User: The target is human Neuralized-like protein 4 (NEURL4), and the site is a patch of strands and neighbouring loops.

Target sequence: TLEFLENHGKNILLSNGNRTATRVASYNQGIVVINQPLVPQLLVQVRIDFLNRQWTSSLVLGVITCAPERLNFPASACALKRAAWLLRGRGVFHNGLKICEKFGPNLDTCPEGTILGLRLDSSGGLHLHVNGVDQGVAVPDVPQPCHALVDLYGQCEQVTIVNP

Starting minibinder: SDALKLFFEARKIIEEGGDPEEALKKAKEAFELFIKEGNLEFAAFTAVVIVELLKKLGKDPEEIKKWIEIAIELAEKAGNKLLVRIARKLEKE

In silico complex, binder last:
Amino acid sequence: TLEFLENHGKNILLSNGNRTATRVASYNQGIVVINQPLVPQLLVQVRIDFLNRQWTSSLVLGVITCAPERLNFPASACALKRAAWLLRGRGVFHNGLKICEKFGPNLDTCPEGTILGLRLDSSGGLHLHVNGVDQGVAVPDVPQPCHALVDLYGQCEQVTIVNP
Amino acid sequence: SDALKLFFEARKIIEEGGDPEEALKKAKEAFELFIKEGNLEFAAFTAVVIVELLKKLGKDPEEIKKWIEIAIELAEKAGNKLLVRIARKLEKE
Repeated sequence: TLEFLENHGKNILLSNGNRTATRVASYNQGIVVINQPLVPQLLVQVRIDFLNRQWTSSLVLGVITCAPERLNFPASACALKRAAWLLRGRGVFHNGLKICEKFGPNLDTCPEGTILGLRLDSSGGLHLHVNGVDQGVAVPDVPQPCHALVDLYGQCEQVTIVNP
Repeated sequence: SDALKLFFEARKIIEEGGDPEEALKKAKEAFELFIKEGNLEFAAFTAVVIVELLKKLGKDPEEIKKWIEIAIELAEKAGNKLLVRIARKLEKE
């Protein structure tokens, strides 16, 4: 069963059998990680439950390729300088470096109720899904094993893991 | 902090299917410490967890009602709209 790991950002409280993550303070310290590595048959989906439009930036979505159970998370996912592939706004980032200017929709404008999904294809390509629609390959060859990561940053105050 | 340690210990017991009475004891201790620290958001969310445990244990409805009111009051005092929504959902269950 997919759940968020107990190792998470300081401002996160988990609920609903660890399937819901809520950032209950500030604008950062909101990194959560899915407990199972991605495999080609697995679509990890989260629903954006609550946003606060007071902030201009929103959630970051992506994968980490190092063991997540004892990792010390920085205040934001964009500060990860190693083993990270992230979708932020319209860009794709690897270890803090933008590698693609424009991929898929702008995550900063996704409304409440949006379901965002990550999966690996058979070639190791990382796909983004938005409301069930495959947006294509964001990252062509992600090292495995990797785990899906969500940073409840800025606007994003709650997400819930949903099954396809 | 000692409050967060107790809170996470209570959550671990819940998640592992352990003794809900032990989890409740730890959650109540965490709640008291969060109040002492002035951490209203964590206190409100801990009160939500306490309500869930009391319901699971089949405790007195008056005690459950008291804790729901505590959770709502603290969430409102903290000015956290999300926690107010979470806490008010308990009234409807």

How are mutations judged?

Reply: Each trial is compared with the parent, the best design so far. All structures and binding changes here are computational predictions, not observations.

User: What do Lys5Arg, Lys12Arg and Val49Leu do?

Reply: The starting binder has no reliable placement, so its contacts are unknown. Predicted binding is stronger, and this becomes the parent. Arg12, on helix 1, forms a salt bridge with target Glu157, while Arg5 and Leu49 make no lasting contact. Arginine's broad charged group may help anchor the helix, though no mutation is tested alone.

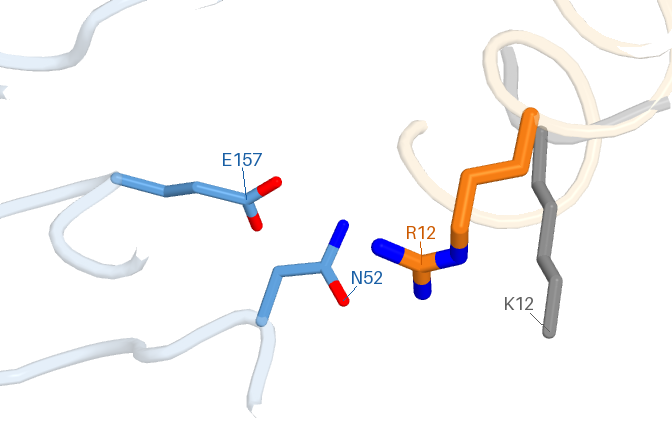
Lys12Arg near target Asn52 and Glu157, with the old binder overlaid on the new pose (old side chain gray, new orange, target residues blue). In every panel, a dashed line is a polar contact in that particular model; the text goes by what most predictions agree on, which may be fewer bonds.

User: What about Phe45Trp with Leu49Val?

Reply: On helix 3, Phe45 rests against target Leu13 and Val24, while Leu49 is off the interface. The pair underperforms in silico and has no dependable pose. Tryptophan may be too bulky for that hydrophobic patch.

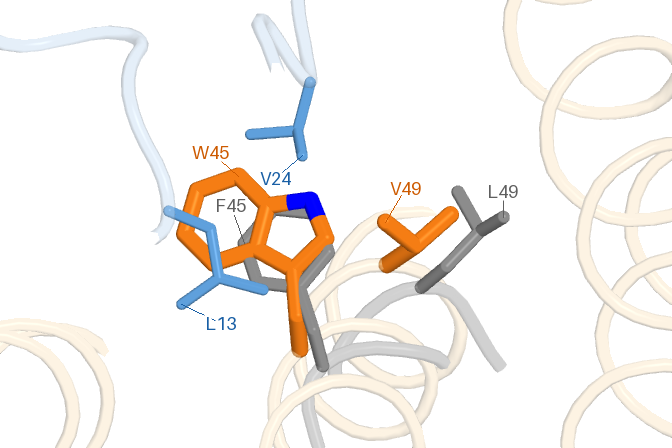
Phe45Trp and Leu49Val, with target Leu13 and Val24.

User: And Glu15Gln with Leu49Val?

Reply: Glu15, on helix 1, hydrogen-bonds to the backbone of target Ser26. The pair is predicted to be harmless, but the parent stays. The binder shifts, and Gln15 meets target Phe50, Asn52 and the Leu51 backbone. Contacts gained and lost seem to cancel.

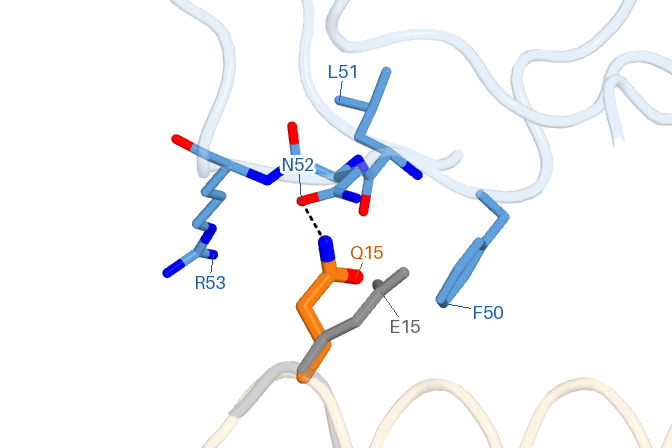
Glu15Gln, overlaid on the new pose, with target Phe50, Leu51, Asn52 and Arg53.

User: Phe7Leu with Leu49Val?

Reply: Phe7, on helix 1, leans on target Val24. The modelled interaction gets weaker, and the placement becomes uncertain. Leucine perhaps lacks the ring's reach.

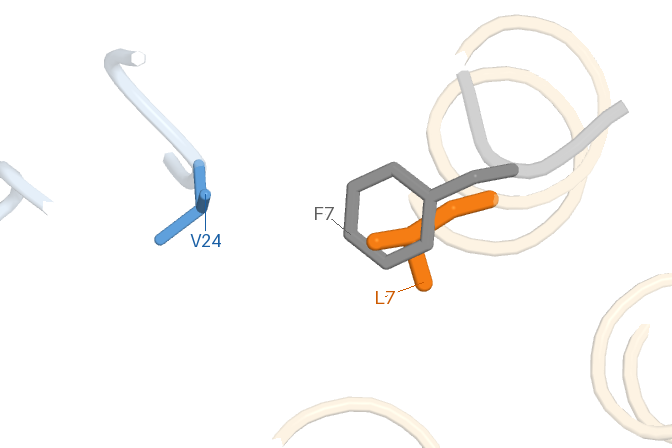
Phe7Leu beside target Val24.

User: How about Leu4Phe and Arg85Glu?

Reply: Leu4, on helix 1, touches target Phe50; Arg85, on helix 5, has no stable target partner. This design is predicted to bind far more tightly and becomes the parent. Phe4 keeps the Phe50 contact and Arg12 gains target Asn52, while Phe7 and Glu15 lose their earlier contacts. Packing between aromatic rings is a plausible reason, though Glu85 may contribute.

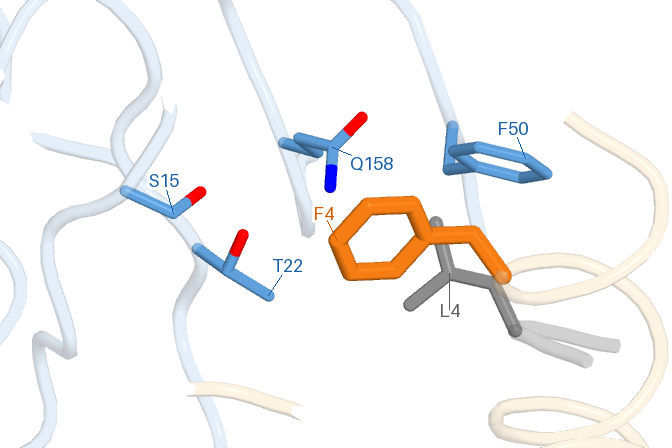
Leu4Phe among target Ser15, Thr22, Phe50 and Gln158.

User: What happens with Phe4Leu, Leu49Val and Leu82Tyr?

Reply: Of these positions, only Phe4 engages the target, at Phe50. Predicted binding is much weaker. Leu4 still reaches Phe50, Tyr82 grazes target Lys10 and Ile12, and binder Phe42 loses target Ser15. Since Glu85 remains, the result suggests that the ring at position 4 matters.

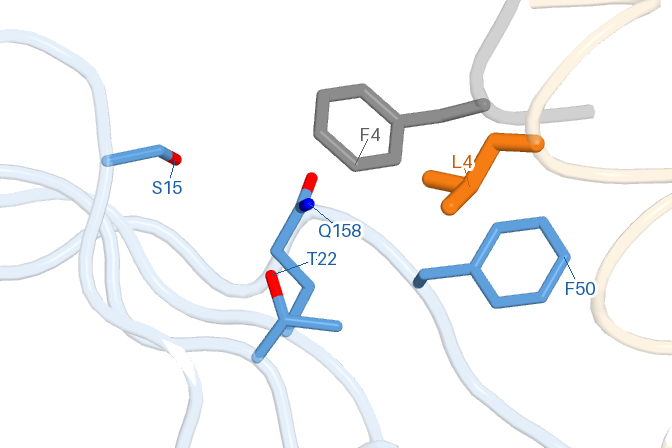
Phe4Leu among target Ser15, Thr22, Phe50 and Gln158.

User: And Phe4Leu, Leu49Tyr and Glu85Arg?

Reply: Again, only Phe4 has a target partner, Phe50. The set is predicted to be very harmful, leaving no trustworthy pose. Only Tyr49 distinguishes it from the previous parent, so that bulky residue may disturb the binder's own packing.

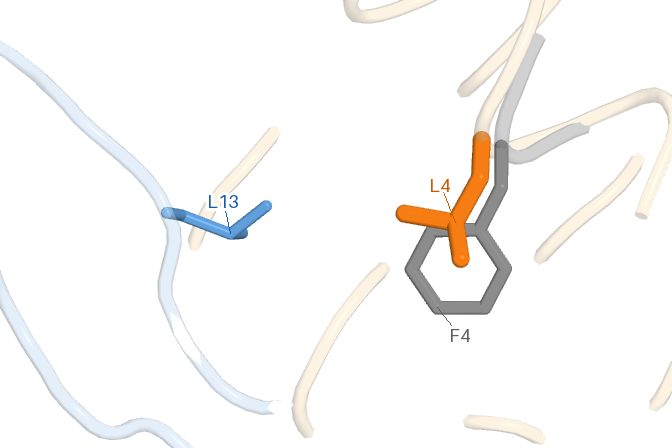
Phe4Leu, overlaid on the new pose, with target Leu13.

User: Phe4Tyr, Glu15Tyr and Leu49Val?

Reply: Phe4 sits against target Phe50, and Glu15 brushes target Asn52. The modelled interaction gets much weaker. The binder shifts, with Tyr4 on target Ser15 and Tyr15 on Asn52, and binder Phe8 loses target Thr22 and Glu157. An added hydroxyl may suit position 4 poorly.

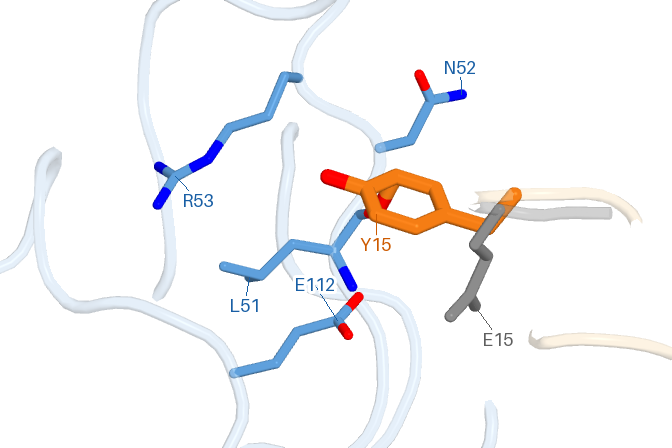
Glu15Tyr, overlaid on the new pose, with target Leu51, Asn52, Arg53 and Glu112.

User: What of Phe8Ala, Arg11Tyr and Glu41Trp?

Reply: On helix 1, Phe8 covers target Thr22, Phe50 and Glu157. Arg11 pairs with that glutamate, touches target Val24 and hydrogen-bonds to the target's Arg23 backbone. Glu41, on helix 3, skims target Leu13, Leu14 and Ser15. The variant greatly underperforms in silico, with no settled placement. Losing both a large ring and a salt bridge probably undermines the interface.

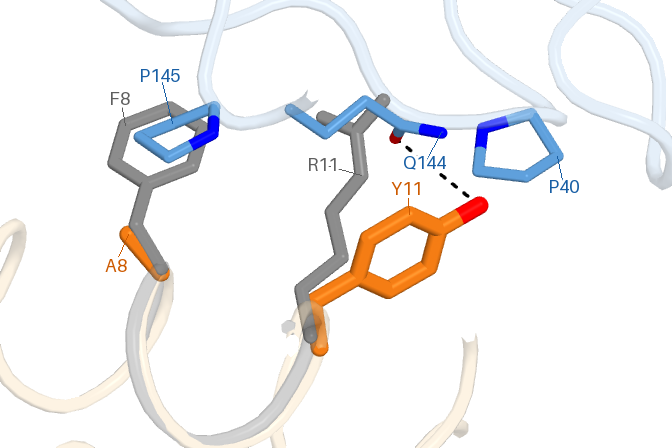
Arg11Tyr and Phe8Ala, overlaid on the new pose, with target Pro40, Gln144 and Pro145.

User: How do Arg5Tyr, Leu49Val, Leu82Trp and Ile86Leu fare?

Reply: In this parent, Arg5 on helix 1 contacts target Phe50 and forms a salt bridge with target Glu112; the others lack steady contacts. The combination is predicted to be helpful and is carried forward. Tyr5 only grazes Phe50, but Trp82 on helix 5 reaches target Leu13, and Glu41 settles against target Ser15. The large indole may bury more hydrophobic surface, although its effect is not isolated.

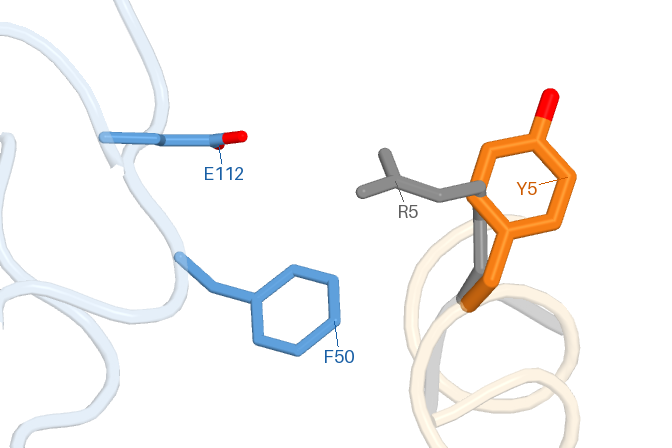
Arg5Tyr with target Phe50 and Glu112.

User: Glu9Gln with Gly17Ser?

Reply: Neither Glu9 on helix 1 nor Gly17 in a loop holds the target. Predicted binding is about the same, so the parent stays. Both replacements remain off the interface, which may be why. Elsewhere, Arg12 loses target Asn52 and Glu15 approaches target Glu157.

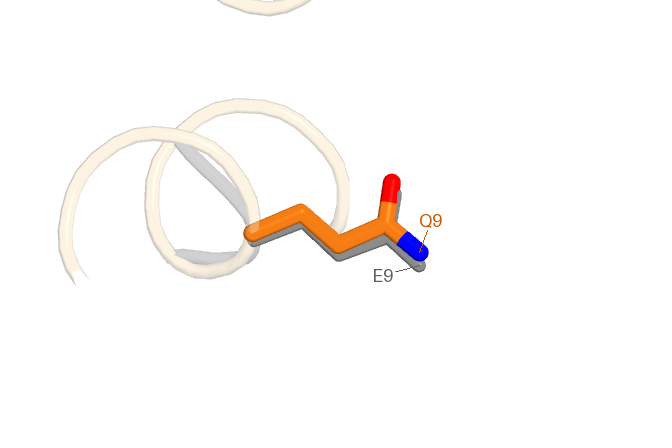
Glu9Gln, with no target residue close enough to draw.

User: And Tyr5Arg, Glu9Gln and Glu16Arg?

Reply: All lie on helix 1, and only Tyr5 touches the target, lightly, at Phe50. This design outperforms the parent in silico and replaces it. Arg5 touches just as lightly, Gln9 and Arg16 find no partner, and Glu15 nears the like-charged target Glu157. These contacts don't explain the gain; a more positive helix might suit the target's nearby glutamates.

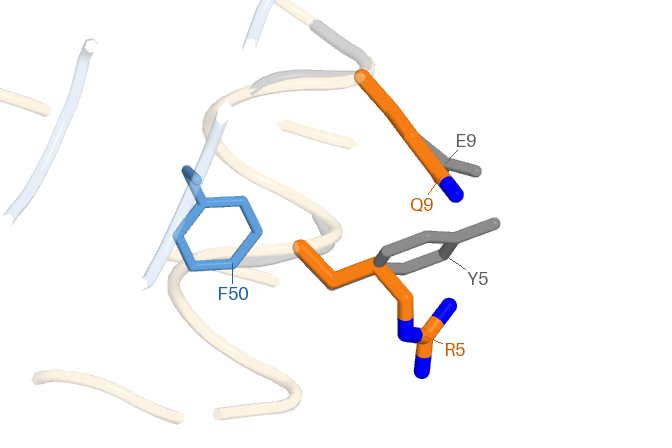
Tyr5Arg and Glu9Gln, with target Phe50.

User: Gln9Glu, Val48Ile and Val49Met?

Reply: Gln9 and the two helix 3 valines lack stable target contacts. The set is predicted to be harmless, but is not kept. The new residues also stay off the interface, probably explaining the tolerance.

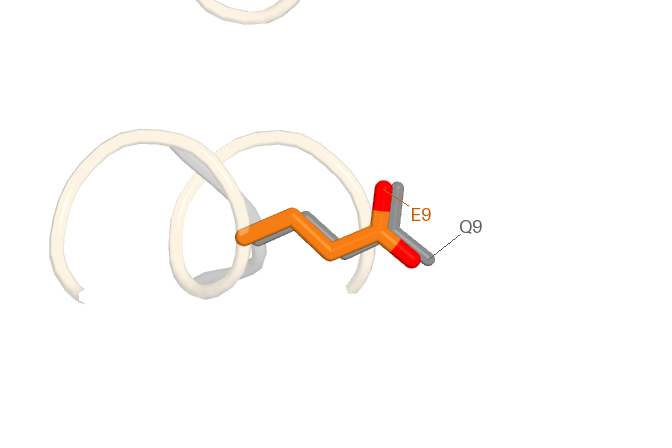
Gln9Glu, with no target residue in drawing range.

User: What about Gln9Glu with Leu83Ile?

Reply: Leu83, on helix 5, lies against target Leu13; Gln9 has no target partner. The variant is predicted to bind more weakly. Ile83 still meets Leu13, but binder Glu41 no longer does. Isoleucine branches nearer the backbone, which may unsettle local packing.

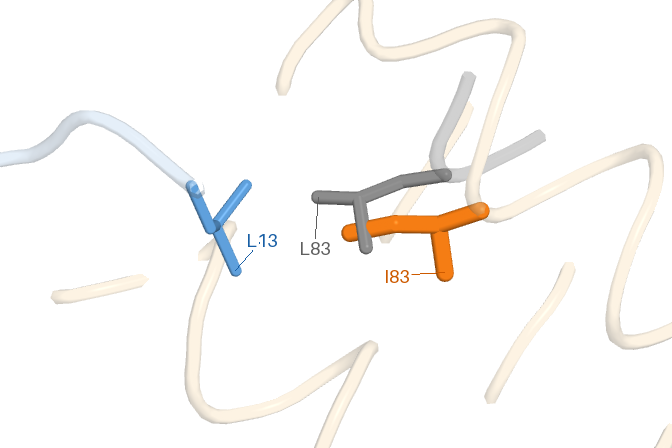
Leu83Ile beside target Leu13.

User: And Phe8Met alone?

Reply: Phe8 spans target Thr22, Phe50 and Glu157. The mutation is predicted to be harmful. Met8 retains only Phe50, which binder Arg5 now also presses against. A flexible chain apparently cannot replace the broad, rigid ring.

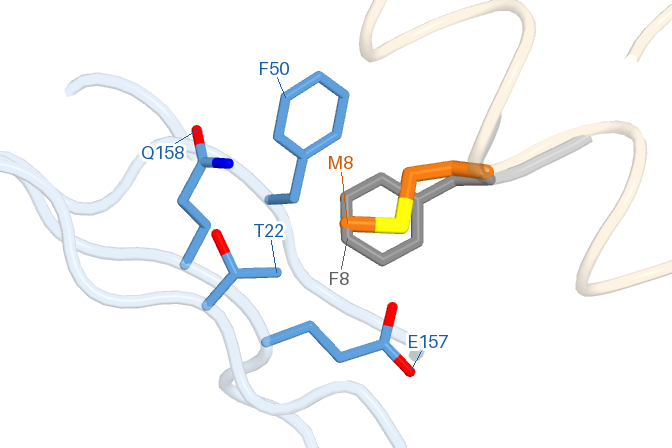
Phe8Met among target Thr22, Phe50, Glu157 and Gln158.

User: Gln9Glu, Val49Met and Lys81Arg?

Reply: None of these, including Lys81 on helix 5, steadily touches the target. Predicted binding is slightly weaker, and the parent stays. The replacements gain no target partners, so contacts leave this small drop unexplained.

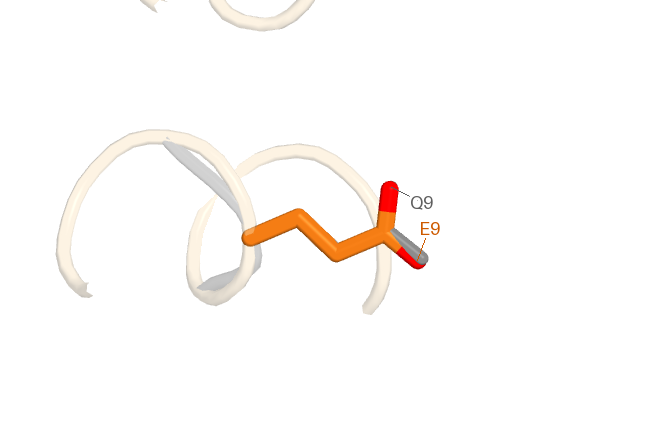
Gln9Glu, without any target residue near enough to show.

User: Which design is best overall?

Reply: The one carrying Leu4Phe, Lys5Arg, Glu9Gln, Lys12Arg, Glu16Arg, Leu82Trp, Arg85Glu and Ile86Leu. It far outperforms the start in silico, with a confidently modelled interface.

Its sequence: SDAFRLFFQARRIIERGGDPEEALKKAKEAFELFIKEGNLEFAAFTAVVIVELLKKLGKDPEEIKKWIEIAIELAEKAGNKWLVELARKLEKE

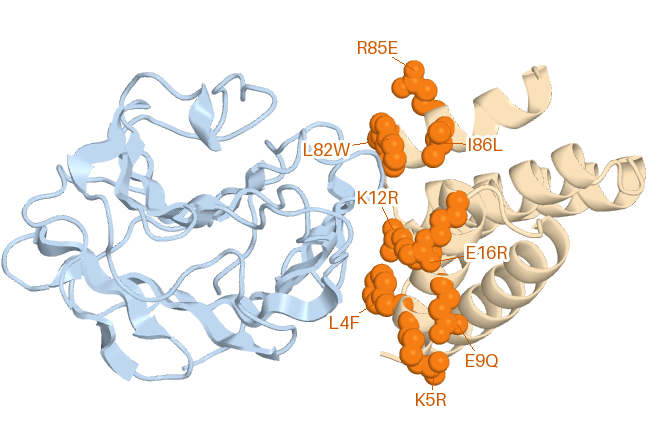
The whole final complex, target pale blue and binder pale orange, with side chains that differ from the start as orange spheres.

User: What does this target want from a binder?

Reply: On helix 1, the predictions favor phenylalanines at positions 4 and 8 against target Phe50, and arginines at 11 and 12 pairing with target Glu157. On helices 3 and 5, they favor hydrophobic cover: Phe42 and Phe45 over target Leu13 and Val24, with Trp82 and Leu83 joining Glu41 around Leu13.

They disfavor methionine at binder position 8, the only mutation tried alone. Less certainly, because other mutations accompany them, they argue against alanine at 8, leucine or tyrosine at 4, leucine at 7, tyrosine at 11 or 49, tryptophan at 41 or 45, and isoleucine at 83.